# Changing a minibinder against a 3-keto-disaccharide hydrolase domain

The surface this binder covers is a patchwork of strands and loops, where greasy side chains sit beside charged and polar ones. It belongs to our target, a 3-keto-disaccharide hydrolase domain-containing protein from Planctomycetia.

Target sequence: MQRLHRTLTRGRTNPLARTRFVALVAAAVVATAATAQQATAVQADAEVKKPATQNTTTDKNAPENDAADKSTKTPWITLAGHWKACQFGGEGDVVIKDGVIKMEHGDPLTGVVWTGPFDGDSANGDGQDSKNAKPLPRDNYELRWECRRDSGYDFLCAFTFPVADQYVSLVMGGWGGGITGISSIDGRDASDNETTMFKNYEDKKWYSARVRVETTKITVWVDGTELFSQPRKDHEFDIRFEMDPCTPMGIANFECDSQIRNIQLRRLHRSEIAAAQ

Starting minibinder, 65 residues: MKLPGGFSEEEIKEIFAHNLELHYEEYGGNPKKVYKTLKIKFAEVLTPKEFEKLFKKVLKEVEKR

Folding the sequences together gives this model.
Amino acid sequence: MQRLHRTLTRGRTNPLARTRFVALVAAAVVATAATAQQATAVQADAEVKKPATQNTTTDKNAPENDAADKSTKTPWITLAGHWKACQFGGEGDVVIKDGVIKMEHGDPLTGVVWTGPFDGDSANGDGQDSKNAKPLPRDNYELRWECRRDSGYDFLCAFTFPVADQYVSLVMGGWGGGITGISSIDGRDASDNETTMFKNYEDKKWYSARVRVETTKITVWVDGTELFSQPRKDHEFDIRFEMDPCTPMGIANFECDSQIRNIQLRRLHRSEIAAAQ
Amino acid sequence: MKLPGGFSEEEIKEIFAHNLELHYEEYGGNPKKVYKTLKIKFAEVLTPKEFEKLFKKVLKEVEKR
């Protein structure tokens, strides 16, 4: 409700993150009504046909992270082939080509969601997904990607990912472009919790992000700098309801055109899990 | 002070104070840890001089509580 009145109006990220900004991210409630969902679905279908081959480390536009990153105890896998455009009701076009997900400005949001299985799913196997049928983790994993804003003013990336049976979104460049943080911790979004920070993202520049979800904490790096390490004990994690289409794992943008590439994940090794205890 | 996304100076200071208080509690009142954390969080908004001044003022206020 609050988000629908404010966020998608898009007037301002300006006032203080408390009362007025609550509606800022959701101000385009009007745009959530009936809009061109079918164009987005068509582009998602095209994406599905490509990635069966790009679920390997052979993507020429991506860094060769799997081969070059032998310092980790487990290999990175590339998440490709199972990204599908989210249906927000006013989403912009999604084009997936050469390992890059381009998300054009929508009204309210544009995004993609991973359609493969996760740990704990009792679900049916999809025959198209058999090559990537291994479930993704909900805990004890690292996730990394690169993202860039091509134009616009708000978050270039809100990456939603699991925290056990819960979810959070890492928001990069929200609230008019200046805030990075996790939505939400104990009901407080990225503008109003202990992960809130100011970071400017230049247009047409690639930024790298990495998240480590451990049973005790969530750690985030951008361009190799640790931004925060959020304890999990005695905290409740959730997402803003507008991000529901991005669960269990997905990426959205708001008020901008942006690109995402090199989305990779690894399960933590048992020795890493034991050290975190 | 840089004012990102239309935030006013007063709003930045309010966010700063709130985050200092949260981290002060989280770190068991350890001001060195709070300092390191907030310096990263506000590096693109506050100059080093502005940061030092604001940190000292707000920490003193939080320690009174």

Several nonpolar binder residues gather around the target's F198, while the binder's first helix runs along the target loop spanning D192 to E194.

All structures and binding outcomes here come from a computer model's assessment of predicted interfaces, with nothing measured. A script picks each candidate's changes and applies them to the parent, the best design so far. Changes always refer to binder residues.

## L22->Q

What happens when a leucine in the first helix turns polar?

Result: The candidate underperforms in silico. L22 rests against the target's N193 and E194, but with glutamine the model cannot place the binder reliably. Leucine's nonpolar bulk may help seat the helix, even against polar neighbours. L22 stays.

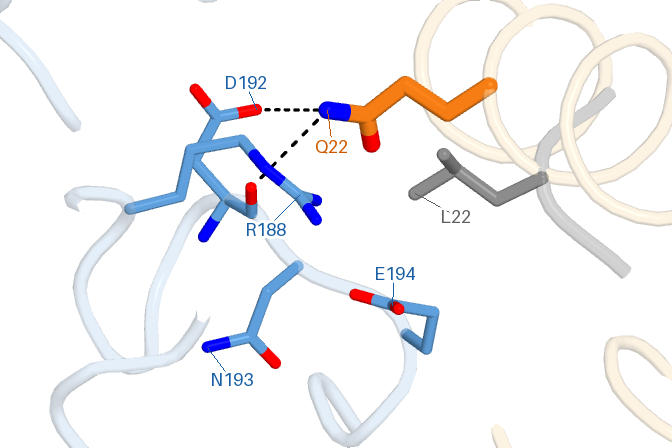
L22->Q near the target's R188, D192, N193 and E194, with the old side chain gray, the new one orange and target residues blue. Only one of the repeated predictions is pictured each time, with dashes for its possible hydrogen bonds; only those that persist from model to model count as bonds in the text.

## F7->V

Can valine stand in for a phenylalanine in the opening loop?

Result: In silico, it comes out level with the parent. F7 touches the target's W175, I179 and F198, whereas the smaller valine reaches only F198. The binder moves and sheds other contacts too, so the tie has no obvious explanation. F7 remains.

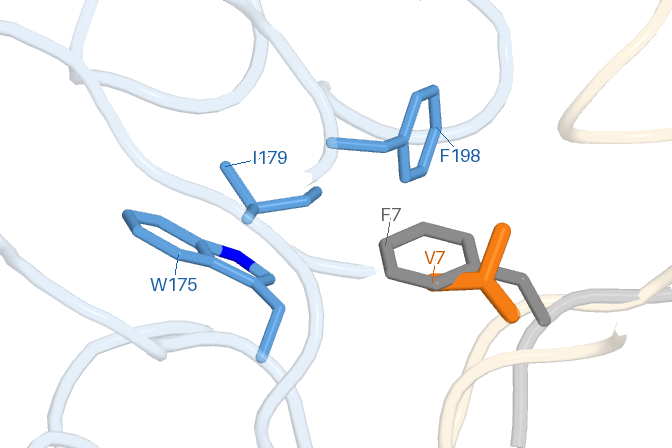
F7->V with the target's W175, I179 and F198, the old binder overlaid on the new pose.

## H18->R + E26->Q

What comes of adding a positive charge and removing a negative one along the first helix?

Result: The pair outperforms the parent in silico. H18's hydrogen bond to the target's D192 becomes a salt bridge from arginine. Q26 only grazes target P231, and removing its charge might ease repulsion from target E194. Neither change is tested alone, and both carry forward.

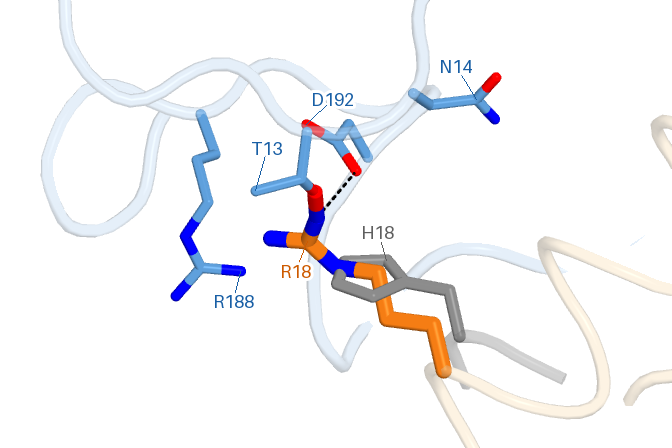
H18->R with the target's T13, N14, R188 and D192.

## I12->M + F42->W

How does the design take a methionine in the first helix and a larger ring in the second?

Result: Predicted binding is essentially unchanged. M12 meets the target's F198 more fully than I12, and W42 leans on it as F42 did. The binder resettles, gaining contacts elsewhere but losing the backbone hydrogen bond between its K41 and target F198. These effects may cancel, and neither change is kept.

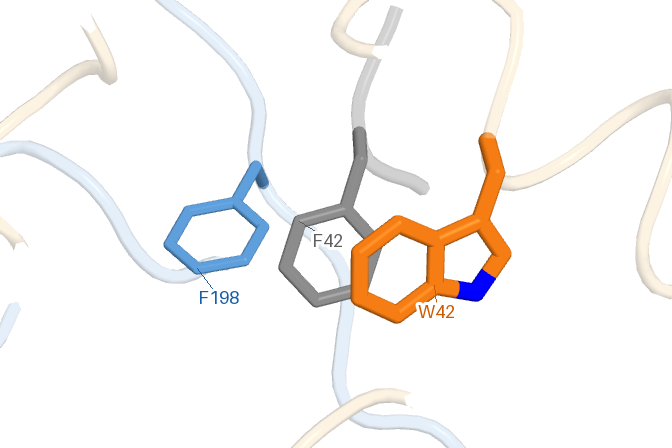
F42->W beside the target's F198.

## I40->K

What if an isoleucine in the second helix becomes lysine?

Result: This one outperforms in silico. I40 only brushes the target's M197. With the binder slightly differently placed, lysine lies against M197 and hydrogen-bonds to the backbone of target E226. A long carbon chain with a polar tip plausibly serves both neighbours. K40 joins the parent.

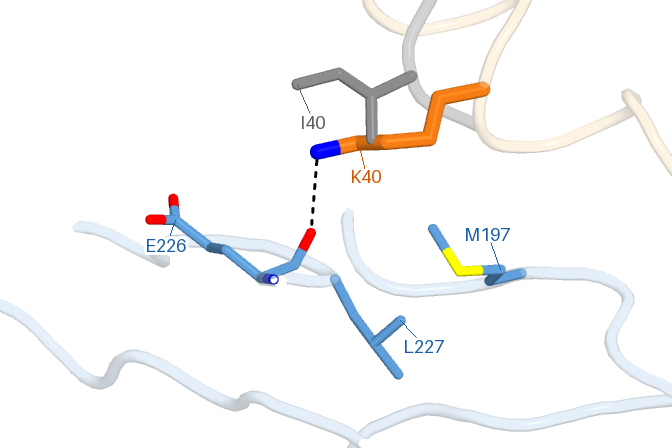
I40->K with the target's M197, E226 and L227.

## K2->H

Does swapping lysine for histidine near the N-terminus matter?

Result: The model finds little to separate candidate and parent. Neither residue holds a lasting contact with the target, which fits the tie, although the binder's placement changes. K2 is retained.

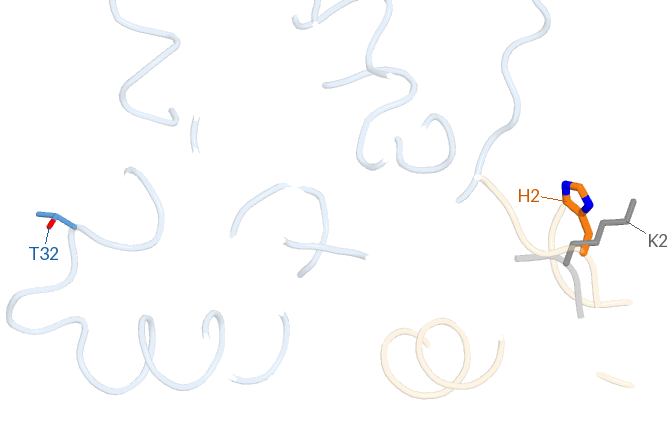
K2->H shown with the target's T32.

## F42->K

Can lysine take over from the phenylalanine in the second helix?

Result: It underperforms in silico by a wide margin. F42 sits against the target's F198, and with lysine no dependable binding arrangement emerges. Since tryptophan was tolerated here alongside I12->M, the position probably needs a large, water-avoiding side chain. F42 stays.

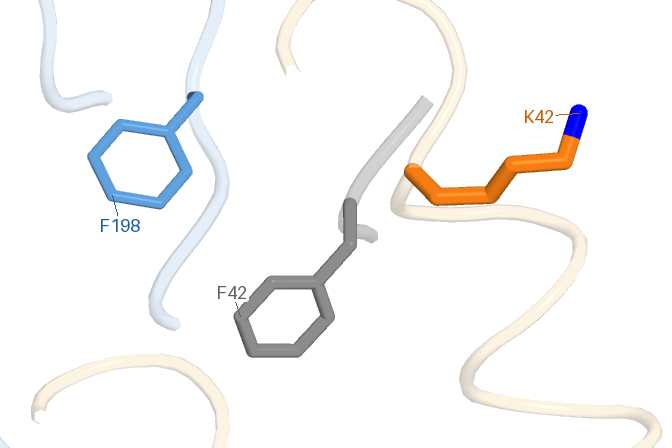
F42->K beside the target's F198.

## E11->L

What does replacing a first-helix glutamate with leucine do?

Result: The candidate falls far behind, heavily underperforming in silico. In the parent, the binder's E11 forms a salt bridge with the target's R18. Leucine cannot pair with that charge, and it touches target R20 instead as the binder repositions. The lost pairing is a likely cause, and E11 is kept.

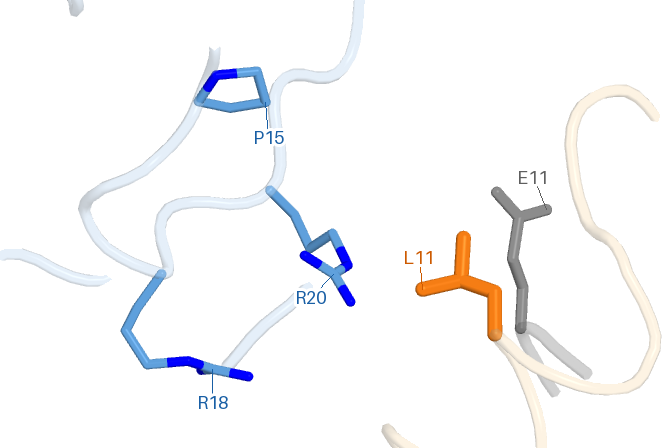
E11->L with the target's P15, R18 and R20.

## E14->I

And if the glutamate one turn along becomes isoleucine?

Result: The computed outcome is about even. E14 has no consistent target partner in this parent, and isoleucine finds none, so there is presumably little to lose or gain. The parent stands.

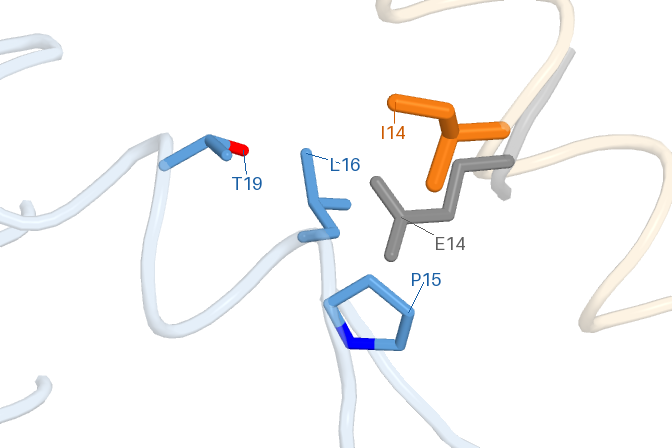
E14->I with the target's P15, L16 and T19.

## P4->L

How does leucine fare in place of the opening loop's proline?

Result: Leucine outperforms proline in silico. P4 contacts only the target's F198, while L4, in an adjusted pose, also reaches target G178 and N200. The longer, more flexible side chain seems to cover more of this patch. L4 carries forward.

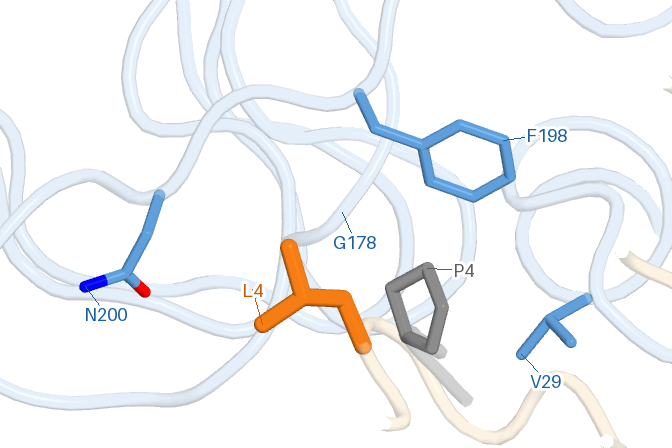
P4->L with the target's V29, G178, F198 and N200.

## T37->S + K41->A

What follows from shrinking two side chains in the second helix?

Result: Together they outperform the parent in silico. Position 37 has no stable target contact either way. A41 gives up lysine's hydrogen bonds to the backbone of target E194 and T196, but nestles against M197 and keeps the backbone hydrogen bond with F198.

Elsewhere, binder F7 gains target R20, and binder Q26 touches target E194 and hydrogen-bonds to Q230. Less bulk may allow a closer fit, though the credit cannot be assigned to either change. Both enter the parent.

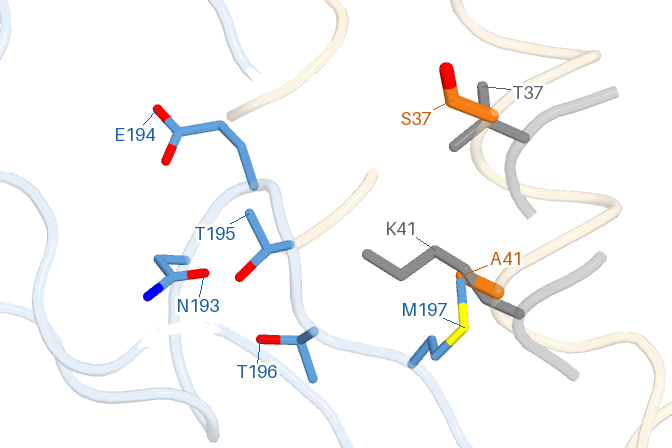
T37->S + K41->A with the target's N193, E194, T195, T196 and M197.

## H23->M + E63->Q

What about methionine in the first helix, paired with glutamine in the third?

Result: The combination underperforms in silico. H23 hydrogen-bonds to the backbone of the target's E194, while methionine keeps the contact without the bond. Position 63 engages the target in neither form. Binder F7 also loses target R20, and contacts gained elsewhere apparently do not compensate. Both changes are dropped.

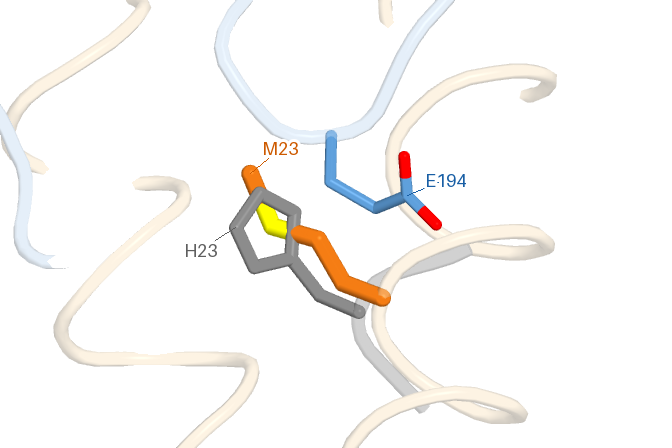
H23->M, from the paired candidate, beside the target's E194.

## H23->M

How does the methionine do by itself?

Result: Alone, it also underperforms in silico. M23 hardly reaches the target's E194, and the hydrogen bond and binder F7's contact with target R20 again disappear. This change is enough to cause a setback, probably because methionine lacks histidine's hydrogen-bond donor. H23 stays.

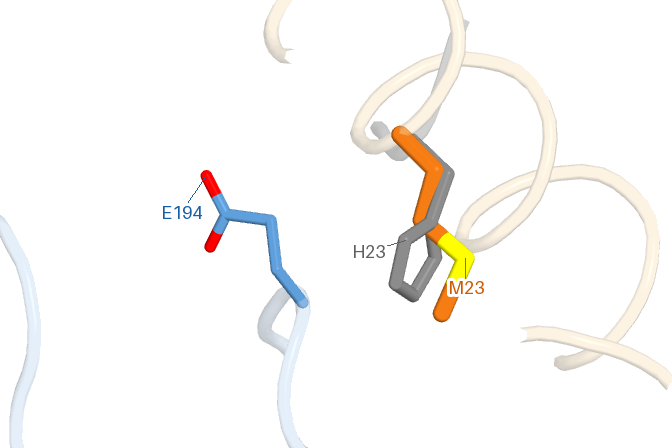
H23->M alone, beside the target's E194.

## I15->Q + Q26->S

What happens when the first helix gains a glutamine at one site and trades one for serine at another?

Result: The candidate underperforms its parent in silico. Q15 still touches the target's F198, adding contact with T196 and a hydrogen bond to the S191 backbone. The shorter S26 loses target P231 and the hydrogen bond to Q230. Either a polar group beside F198 or that lost reach could be responsible. Neither change is kept.

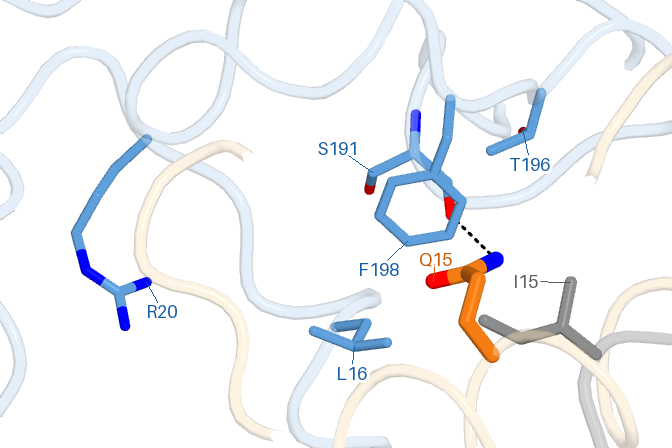
I15->Q with the target's L16, R20, S191, T196 and F198.

## What this target wants

The best design carries P4->L + H18->R + E26->Q + T37->S + I40->K + K41->A. It far outperforms the start in silico, with a confidently predicted interface.

Final sequence: MKLLGGFSEEEIKEIFARNLELHYEQYGGNPKKVYKSLKKAFAEVLTPKEFEKLFKKVLKEVEKR

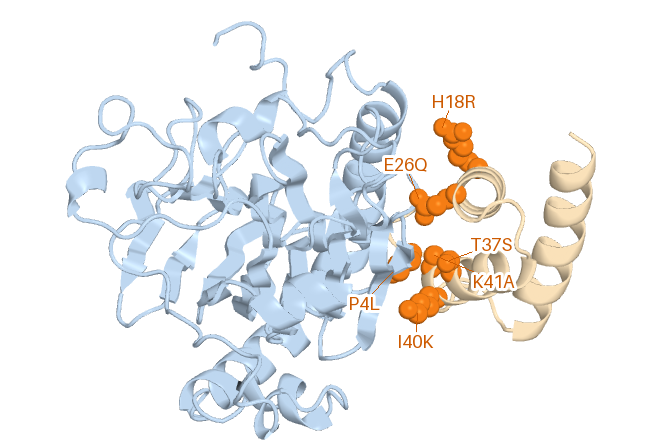
The final complex, with the target pale blue, the binder pale orange and side chains that differ from the start as orange spheres.

The predictions favor a nonpolar cluster around the target's F198, supplied by binder L4, F7, I12, I15, F42 and V45. Position 42 appears to need an aromatic or similarly greasy side chain, while position 7 tolerates a smaller one. Binder A41 fits against target M197 and bonds to F198 through its backbone.

Around that core, they favor matched polar partners: binder R18 with target D192, K40 with E226, E44 with K199, H23 with the E194 backbone and Q26 with Q230. Binder L22 adds a nonpolar contact along the same loop as H23. The support for R18, Q26 and A41 comes from paired changes, and E44 and V45 are never varied.

The changes to avoid, by these predictions, are lysine at 42, glutamine at 22, methionine at 23, the pairing of I15->Q + Q26->S, and leucine at 11, even though E11's salt bridge is not among the final model's contacts.